The binder covers a patch of the ASCH domain-containing protein from an unclassified Aureimonas, running from helices and tryptophan side chains across short strands to a proline-rich loop. All structures and binding effects described here are computational predictions, with no experiment behind them.

Target: MKPVPPKSLVVRSPWVELLMTGEKTWELRTKPTNVRGAVGLIRAGSGLIVGEAKLVDVVGPLDEGSLRSAKNLHRADDIEAIVRNRWLYGWVFEGARCYVEAVRYRHPPGAVVWVRTEPSP

The starting antibody Fv: VH: QVQLVQSGAEVKKPGASVKVSCKVSGYIFDPYVTHWVRQAPGKGLEWMGGFNSASGKAIYAQKFQGRVTMTEDTSTDTAYMELSSLRSEDTAVYYCATSVGDEDGPPYMDPWGRGTLVTVSS VL: QSALTQPPSASGSPGQSVTISCTGTSSDMGDDNYVSWYQQHPGKAPKLMIYEDSKRASGVPDRFSGSKSGNTASLTVSGLQAEDEADYYCSSTPSRSIYTVFGTGTKVTVL

In silico complex, binder last:
Amino acid sequence: MKPVPPKSLVVRSPWVELLMTGEKTWELRTKPTNVRGAVGLIRAGSGLIVGEAKLVDVVGPLDEGSLRSAKNLHRADDIEAIVRNRWLYGWVFEGARCYVEAVRYRHPPGAVVWVRTEPSP
Amino acid sequence: QVQLVQSGAEVKKPGASVKVSCKVSGYIFDPYVTHWVRQAPGKGLEWMGGFNSASGKAIYAQKFQGRVTMTEDTSTDTAYMELSSLRSEDTAVYYCATSVGDEDGPPYMDPWGRGTLVTVSS
Amino acid sequence: QSALTQPPSASGSPGQSVTISCTGTSSDMGDDNYVSWYQQHPGKAPKLMIYEDSKRASGVPDRFSGSKSGNTASLTVSGLQAEDEADYYCSSTPSRSIYTVFGTGTKVTVL
């Protein structure tokens, strides 16, 4: 069983794929976090840990100008929707990688953002 | 501002099925839970179940187990609730509502859709 | 599935306070469960008022307050106003779950 980080972040497609390639380093969220260090990346809806990255910083709250300037980091196109829906925090990742073999895990029924990860048999 | 847009009212015969949709706007990055709650005329709120887009799994209230299916189309951010083997006592307004939770936080339901009236009559 | 018990009605005059109780078993309402409160005007969808036992939802005036002790939660509406006339429902959800139980509902009348 391959060791995985003890905590994993759930990320929707296509954002999780962009994080794993390094094309995206800012994951936009509505709240800051104090979590730092290595975290697993769960593709939302898959039941799989598909990779990992290091959470190194949180920036924000971002204004519209900062969001436009950072488009190459967050990769989202619709800045008006981002501001309207208050996605004003960039969780900053480094060293992202995709696992060769995705890892199954147990998902607590109420977990949406963070999962304390234990691999599933 | 997340908004939930539900499909229109339906009239069904006993024994039929109904599929209610709930389109979620404004969720670009975070997964979410969609709850389904019904309210018969003059009665209280009754939780039917929910679908967690983070896990891709549904949980159903025991009363509805075997008759209800809750799904989501992630390409359109549209949730669906299908209830089969309809009876007259299934006449109700069917609401969708969202919630966000984490390992330590409970979900709450905000916002709610406007509701979909399903009438089951012979 | 059992429901949480609420009084069927409560009333008060403008400016007074009303308190609505919400009681369940320890499995439905114990320490590992969080309570929310919803307001519903006739013909409208419910609106979240209180979450995590005592936190007010955005835009909810501070005359609405919630608390929980043991297996009983309470919603207090102080400084009662005409627009507070509505049905009120509690709900309970275990932490780390989405499985939700609603209360039986309380009709609040402003006299």

Numbering is sequential along each chain, and each design modifies the template, the best design so far.

## Ala54 and Ser55

What follows from changing heavy-chain Ala54 to Ile and Ser55 to His? Ala54 rests on target Val10 and Val112 and hydrogen-bonds to Gly45, backbone to backbone, while Ser55 meets target His107. The predicted effect is strongly negative. No reliable pose emerges, perhaps because the larger side chains crowd CDR-H2.

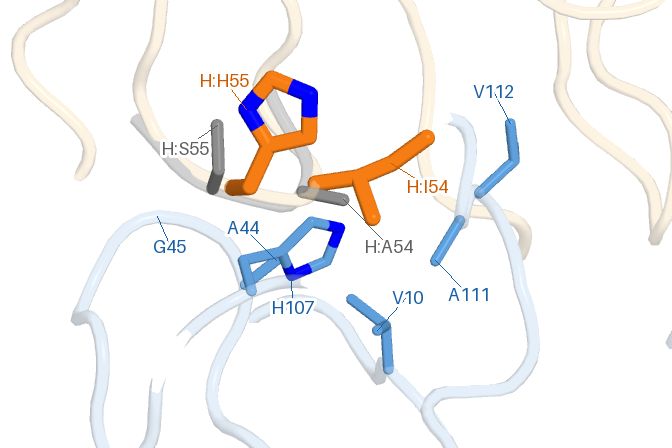
Heavy-chain Ala54 to Ile and Ser55 to His, with old side chains gray, new ones orange, and target residues including Val10, His107 and Val112 blue. These views use one predicted model apiece and draw its polar contacts as dashes; only those that persist from model to model count as bonds in the text.

## Val33 and Gly56

How do heavy-chain Val33 to Ala and Gly56 to Met fare? The originals graze target Val112 and Gly45, respectively. This is a much poorer predicted binder. Met56 settles against Gly45, but CDR-H1 loses backbone hydrogen bonds to target Trp15 and Trp87, suggesting a costly shift.

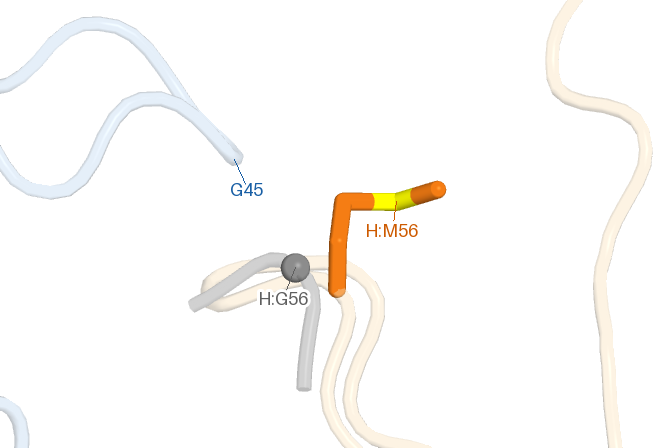
Heavy-chain Gly56 to Met beside target Gly45.

## Ile28 and Asn52

What about heavy-chain Ile28 to Val with Asn52 to Thr? Ile28 contacts target Trp15 and Ala81; Asn52 hydrogen-bonds to the target backbone at Pro109 and Ala111. The calculation strongly disfavors the pair. Val28 lies against target Trp87 instead, and Thr52 loses those bonds, probably for lack of reach.

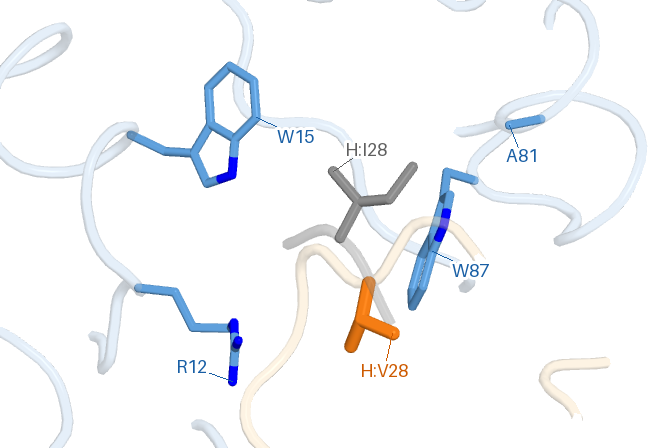
Heavy-chain Ile28 to Val among target Trp15, Ala81 and Trp87.

## Pro31, Ser53 and Ala54

What comes of heavy-chain Pro31 to Leu, Ser53 to Asn and Ala54 to Pro? Pro31 and Ala54 cover target Val10 and Val112, while Ser53 and Ala54 make backbone bonds to target Gly45. The design is heavily disfavored by the calculation and has no convincing pose. Proline lacks a backbone NH and may disrupt this bonding, though any of the changes could be responsible.

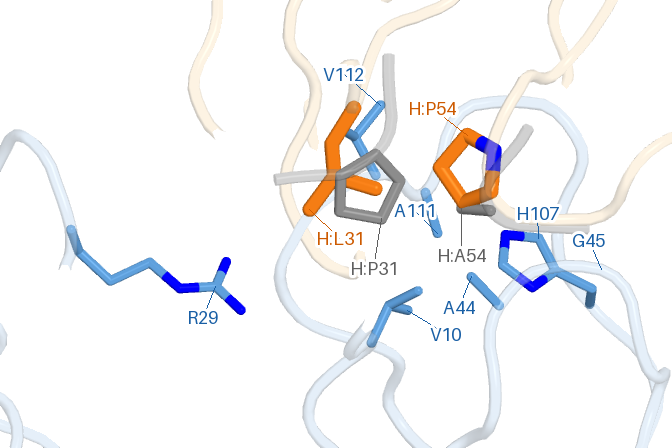
Heavy-chain Ala54 to Pro and Pro31 to Leu near target Val10, Gly45 and Val112.

## Asn52 and Ser55

Do heavy-chain Asn52 to Val and Ser55 to Lys help? The originals hold the target loop at His107, Pro109 and Ala111. The predicted effect is sharply negative, leaving the pose uncertain. One likely cost is that valine's side chain cannot hydrogen-bond.

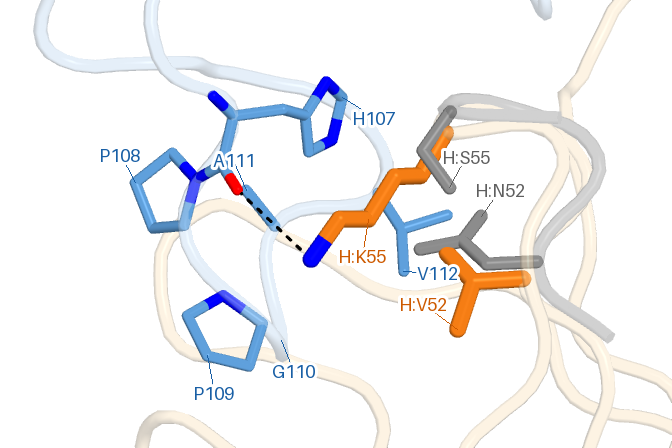
Heavy-chain Asn52 to Val and Ser55 to Lys along target His107 through Val112.

## Phe29 and Gly56

What happens with heavy-chain Phe29 to Leu and Gly56 to Arg? Phe29 nestles among target Trp15, Leu28, Ala76 and Trp87; Gly56 skims target Gly45. The result is a poorer predicted binder. Arg56 leans on Gly45, Leu29 loses Ala76, and CDR-H1 sheds backbone bonds. Leucine may fill this hydrophobic pocket less completely than an aromatic ring.

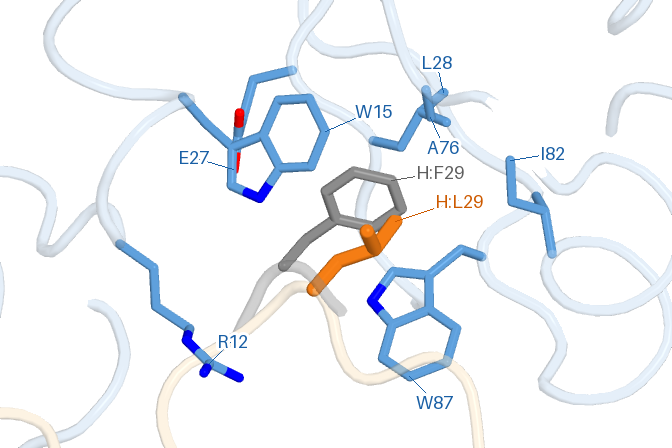
Heavy-chain Phe29 to Leu among target Trp15, Leu28, Ala76 and Trp87.

## Tyr27 and Ala54

How does the interface respond to heavy-chain Tyr27 to Arg and Ala54 to Leu? Tyr27's backbone bonds to target Arg12, and Ala54 sits on target Val10 and Val112. The calculation strongly disfavors this design and cannot place it reliably. Bulk at position 54 is again a suspect, as is repulsion between arginines.

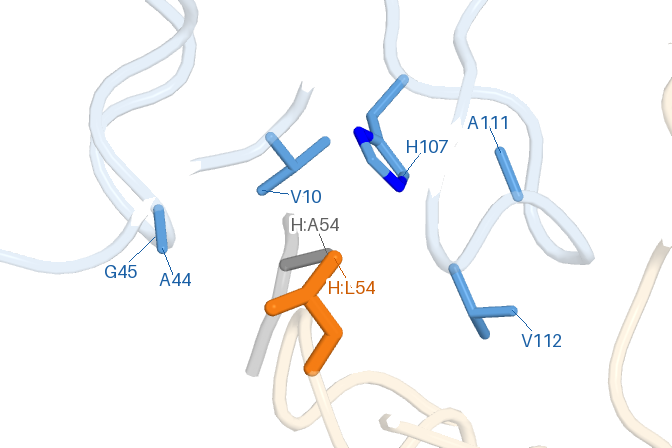
Heavy-chain Ala54 to Leu near target Val10, Gly45 and Val112.

## Asp102 and Arg96

What do heavy-chain Asp102 to Thr and light-chain Arg96 to Ser do? Asp102 brushes target Gly110 and Ala111. Arg96, in CDR-L3, contacts target Pro108 and Gly110, close to target Arg106 and Arg116. The predicted effect is positive, and both changes enter the template. Ser96 keeps the backbone bond to Gly110, while Thr102 makes no lasting contact. Relief of charge repulsion is a plausible reason, although neither change is tested alone.

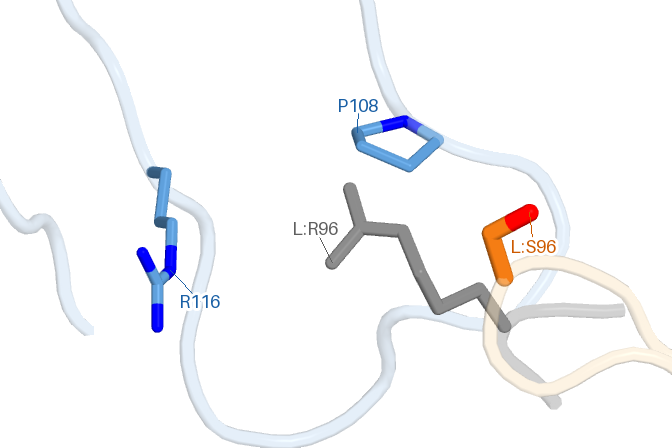
Light-chain Arg96 to Ser beside target Pro108 and Arg116.

## Gly26, Ile28 and Asn52

Where do heavy-chain Gly26 to Tyr, Ile28 to Asp and Asn52 to Asp lead? In this template, the originals respectively graze target Asn85, rest on Trp87, and bond to Pro109 and Ala111. They lead to a far poorer predicted binder, with no dependable pose. Burying negative charges against a tryptophan and the target backbone may be expensive.

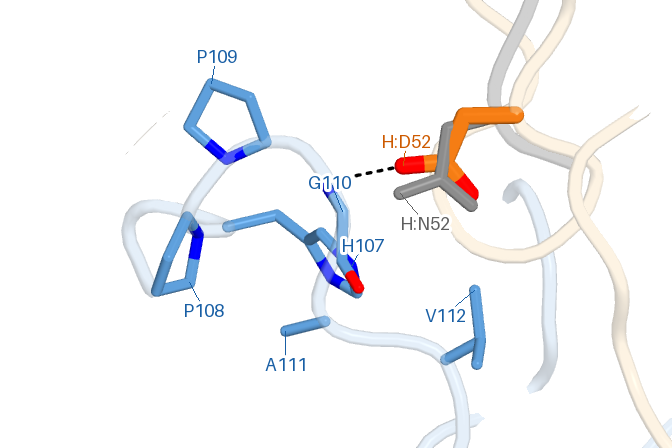
Heavy-chain Asn52 to Asp near target Pro109 and Ala111.

## Tyr27, Ile28 and Glu103

What if the heavy-chain changes are Tyr27 to Met, Ile28 to Asn and Glu103 to Tyr? Tyr27 and Ile28 adjoin target Trp87, and Glu103 lightly touches target Thr33 and Trp114. The predicted effect is strongly negative. Yet Met27 and Asn28 form backbone bonds to target Asn85 and Arg12, and Tyr103 lies against target Lys31, Trp91, Val113 and Trp114. These contacts leave the outcome unexplained.

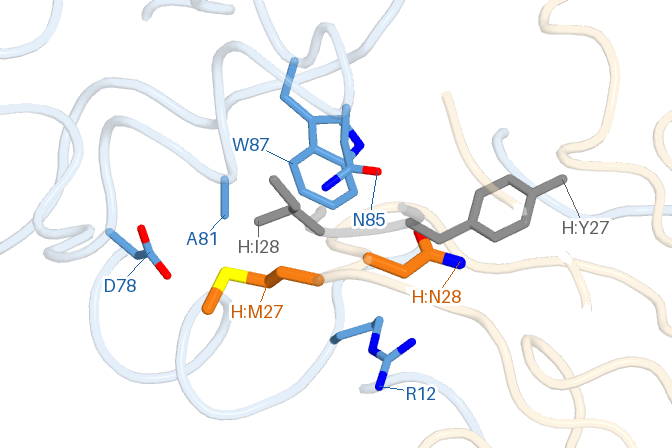
Heavy-chain Tyr27 to Met and Ile28 to Asn near target Arg12, Asn85 and Trp87, with the old binder overlaid on the new pose.

## Thr34, Val100 and Ser97

How about heavy-chain Thr34 to Val and Val100 to Lys, plus light-chain Ser97 to Asp? Neither heavy-chain residue has a steady target contact, and Ser97 just reaches target Pro109 and Gly110. The design is favored by the calculation and becomes the template. Asp97 presses against Pro109, and Lys100 grazes target Thr30 and Val112. Closer packing or an acid near the target's basic residues may help, but the contributions cannot be separated.

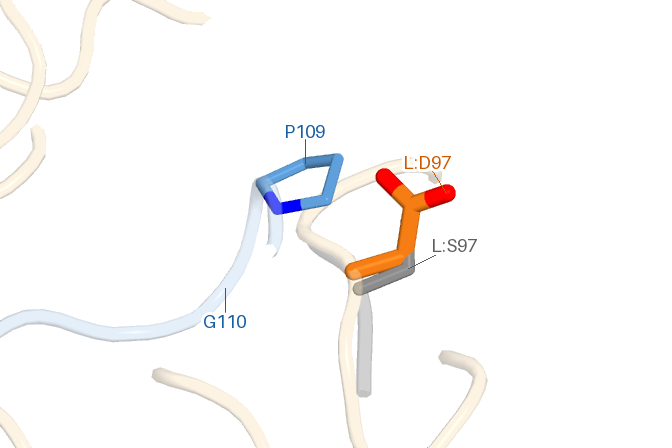
Light-chain Ser97 to Asp beside target Pro109 and Gly110.

## Tyr32 and Ser55

Is anything gained from heavy-chain Tyr32 to Gly and Ser55 to Thr? Tyr32 skims target Arg12 and Val112, and Ser55 meets target His107. This is a much poorer predicted binder. Thr55 retains His107, but heavy-chain Gln1 and Gly26 lose their bonds to target Asn85 and Trp87. The new glycine may loosen CDR-H1.

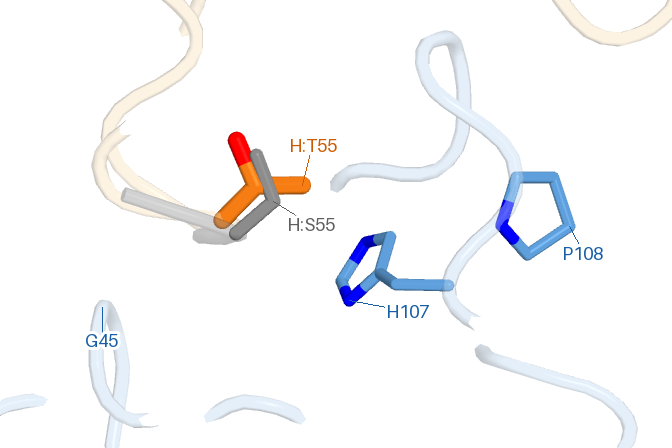
Heavy-chain Ser55 to Thr near target Gly45, His107 and Pro108.

## Gly26, Gly56 and Asp97

What results from heavy-chain Gly26 to Ser and Gly56 to Met with light-chain Asp97 to Pro? The originals contact target Trp87, Gly45 and Pro109, respectively. The calculation heavily disfavors the combination. Ser26 bonds to target Asn85 instead, Met56 rests on Gly45, and Pro97 scarcely reaches Pro109. Heavy-chain Ile28 and Phe29 also lose some packing, which may explain the decline.

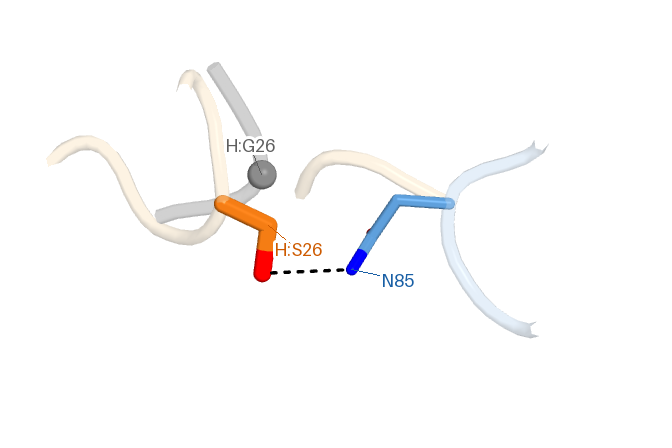
Heavy-chain Gly26 to Ser beside target Asn85.

## Ile59 and Gly101

How do heavy-chain Ile59 to Val and Gly101 to Asn compare with the template? Ile59 lies on target Pro109, while Gly101 brushes target Val112 and Val113. The predicted effect is about neutral, so the template stays. Asn101 gains packing against Val112, possibly offsetting Val59's looser contact with Pro109.

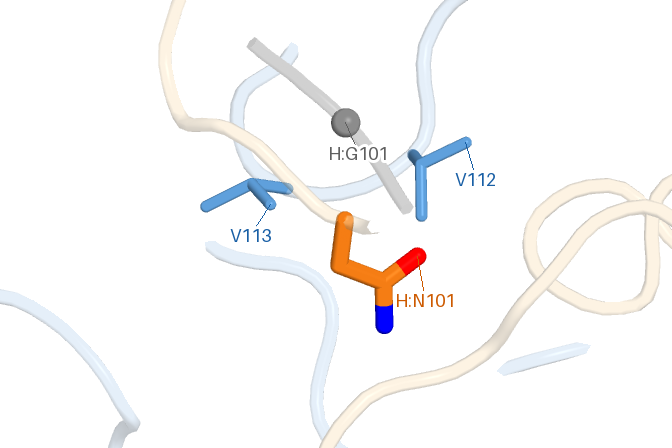
Heavy-chain Gly101 to Asn beside target Val112 and Val113.

## Pro31, Asn52 and Ser55

What is the effect of heavy-chain Pro31 to Val, Asn52 to Met and Ser55 to Pro? Pro31 touches target Val10, Arg12 and Val112, while Asn52 and Ser55 hold the proline-rich loop. The predicted effect is strongly negative, with no trustworthy pose. Losing Asn52's amide and reshaping both antibody loops are plausible causes.

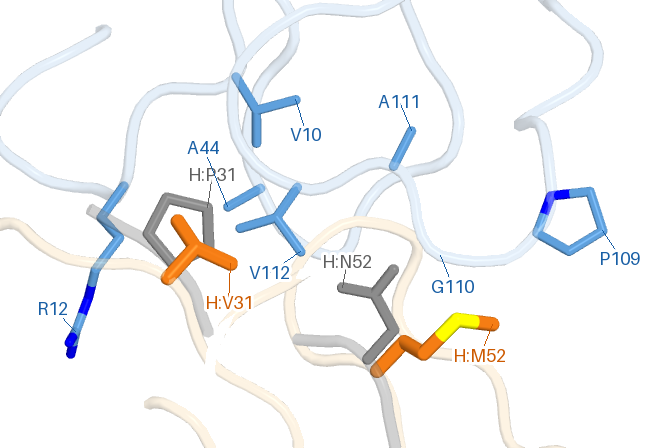
Heavy-chain Pro31 to Val and Asn52 to Met near target Val10, Pro109 and Val112.

## What the target wants

The best design overall, a far better predicted binder than the start, combines heavy-chain Thr34 to Val, Val100 to Lys and Asp102 to Thr with light-chain Arg96 to Ser and Ser97 to Asp.

Its sequence: VH: QVQLVQSGAEVKKPGASVKVSCKVSGYIFDPYVVHWVRQAPGKGLEWMGGFNSASGKAIYAQKFQGRVTMTEDTSTDTAYMELSSLRSEDTAVYYCATSKGTEDGPPYMDPWGRGTLVTVSS VL: QSALTQPPSASGSPGQSVTISCTGTSSDMGDDNYVSWYQQHPGKAPKLMIYEDSKRASGVPDRFSGSKSGNTASLTVSGLQAEDEADYYCSSTPSSDIYTVFGTGTKVTVL

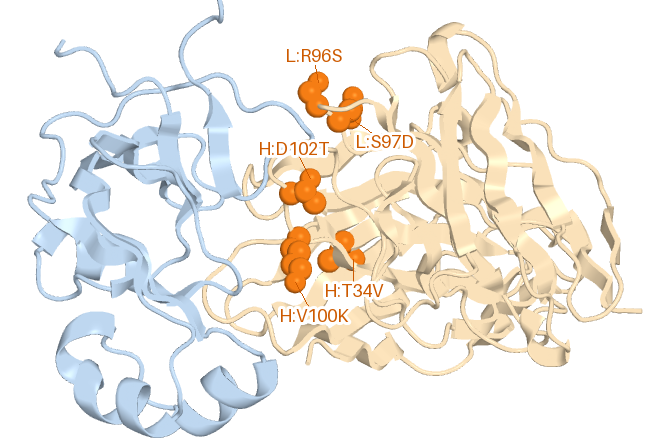
The final complex, with the target pale blue, the binder pale orange and changed side chains as orange spheres.

The predictions favor preserving heavy-chain CDR-H1 and CDR-H2, which carry the interface. In CDR-H1, that means Gly26 for backbone bonding, hydrophobic Ile28 and aromatic Phe29 around target Trp15 and Trp87, acidic Asp30 facing target Arg29, and compact Pro31 on the target's valines. In CDR-H2, it means Asn52's amide bonding to the target backbone, with small residues at 54 through 56. Heavy-chain framework Asp77 adds a salt bridge to target Arg12.

At the edge, the calculation favors a small neutral residue at light-chain 96 and an acid at 97. It argues against positive charge beside target Arg106 and Arg116, bulk at heavy-chain 54, and replacing heavy-chain Ile28 or Asn52. Because every design combines changes, these preferences for individual positions remain inferences.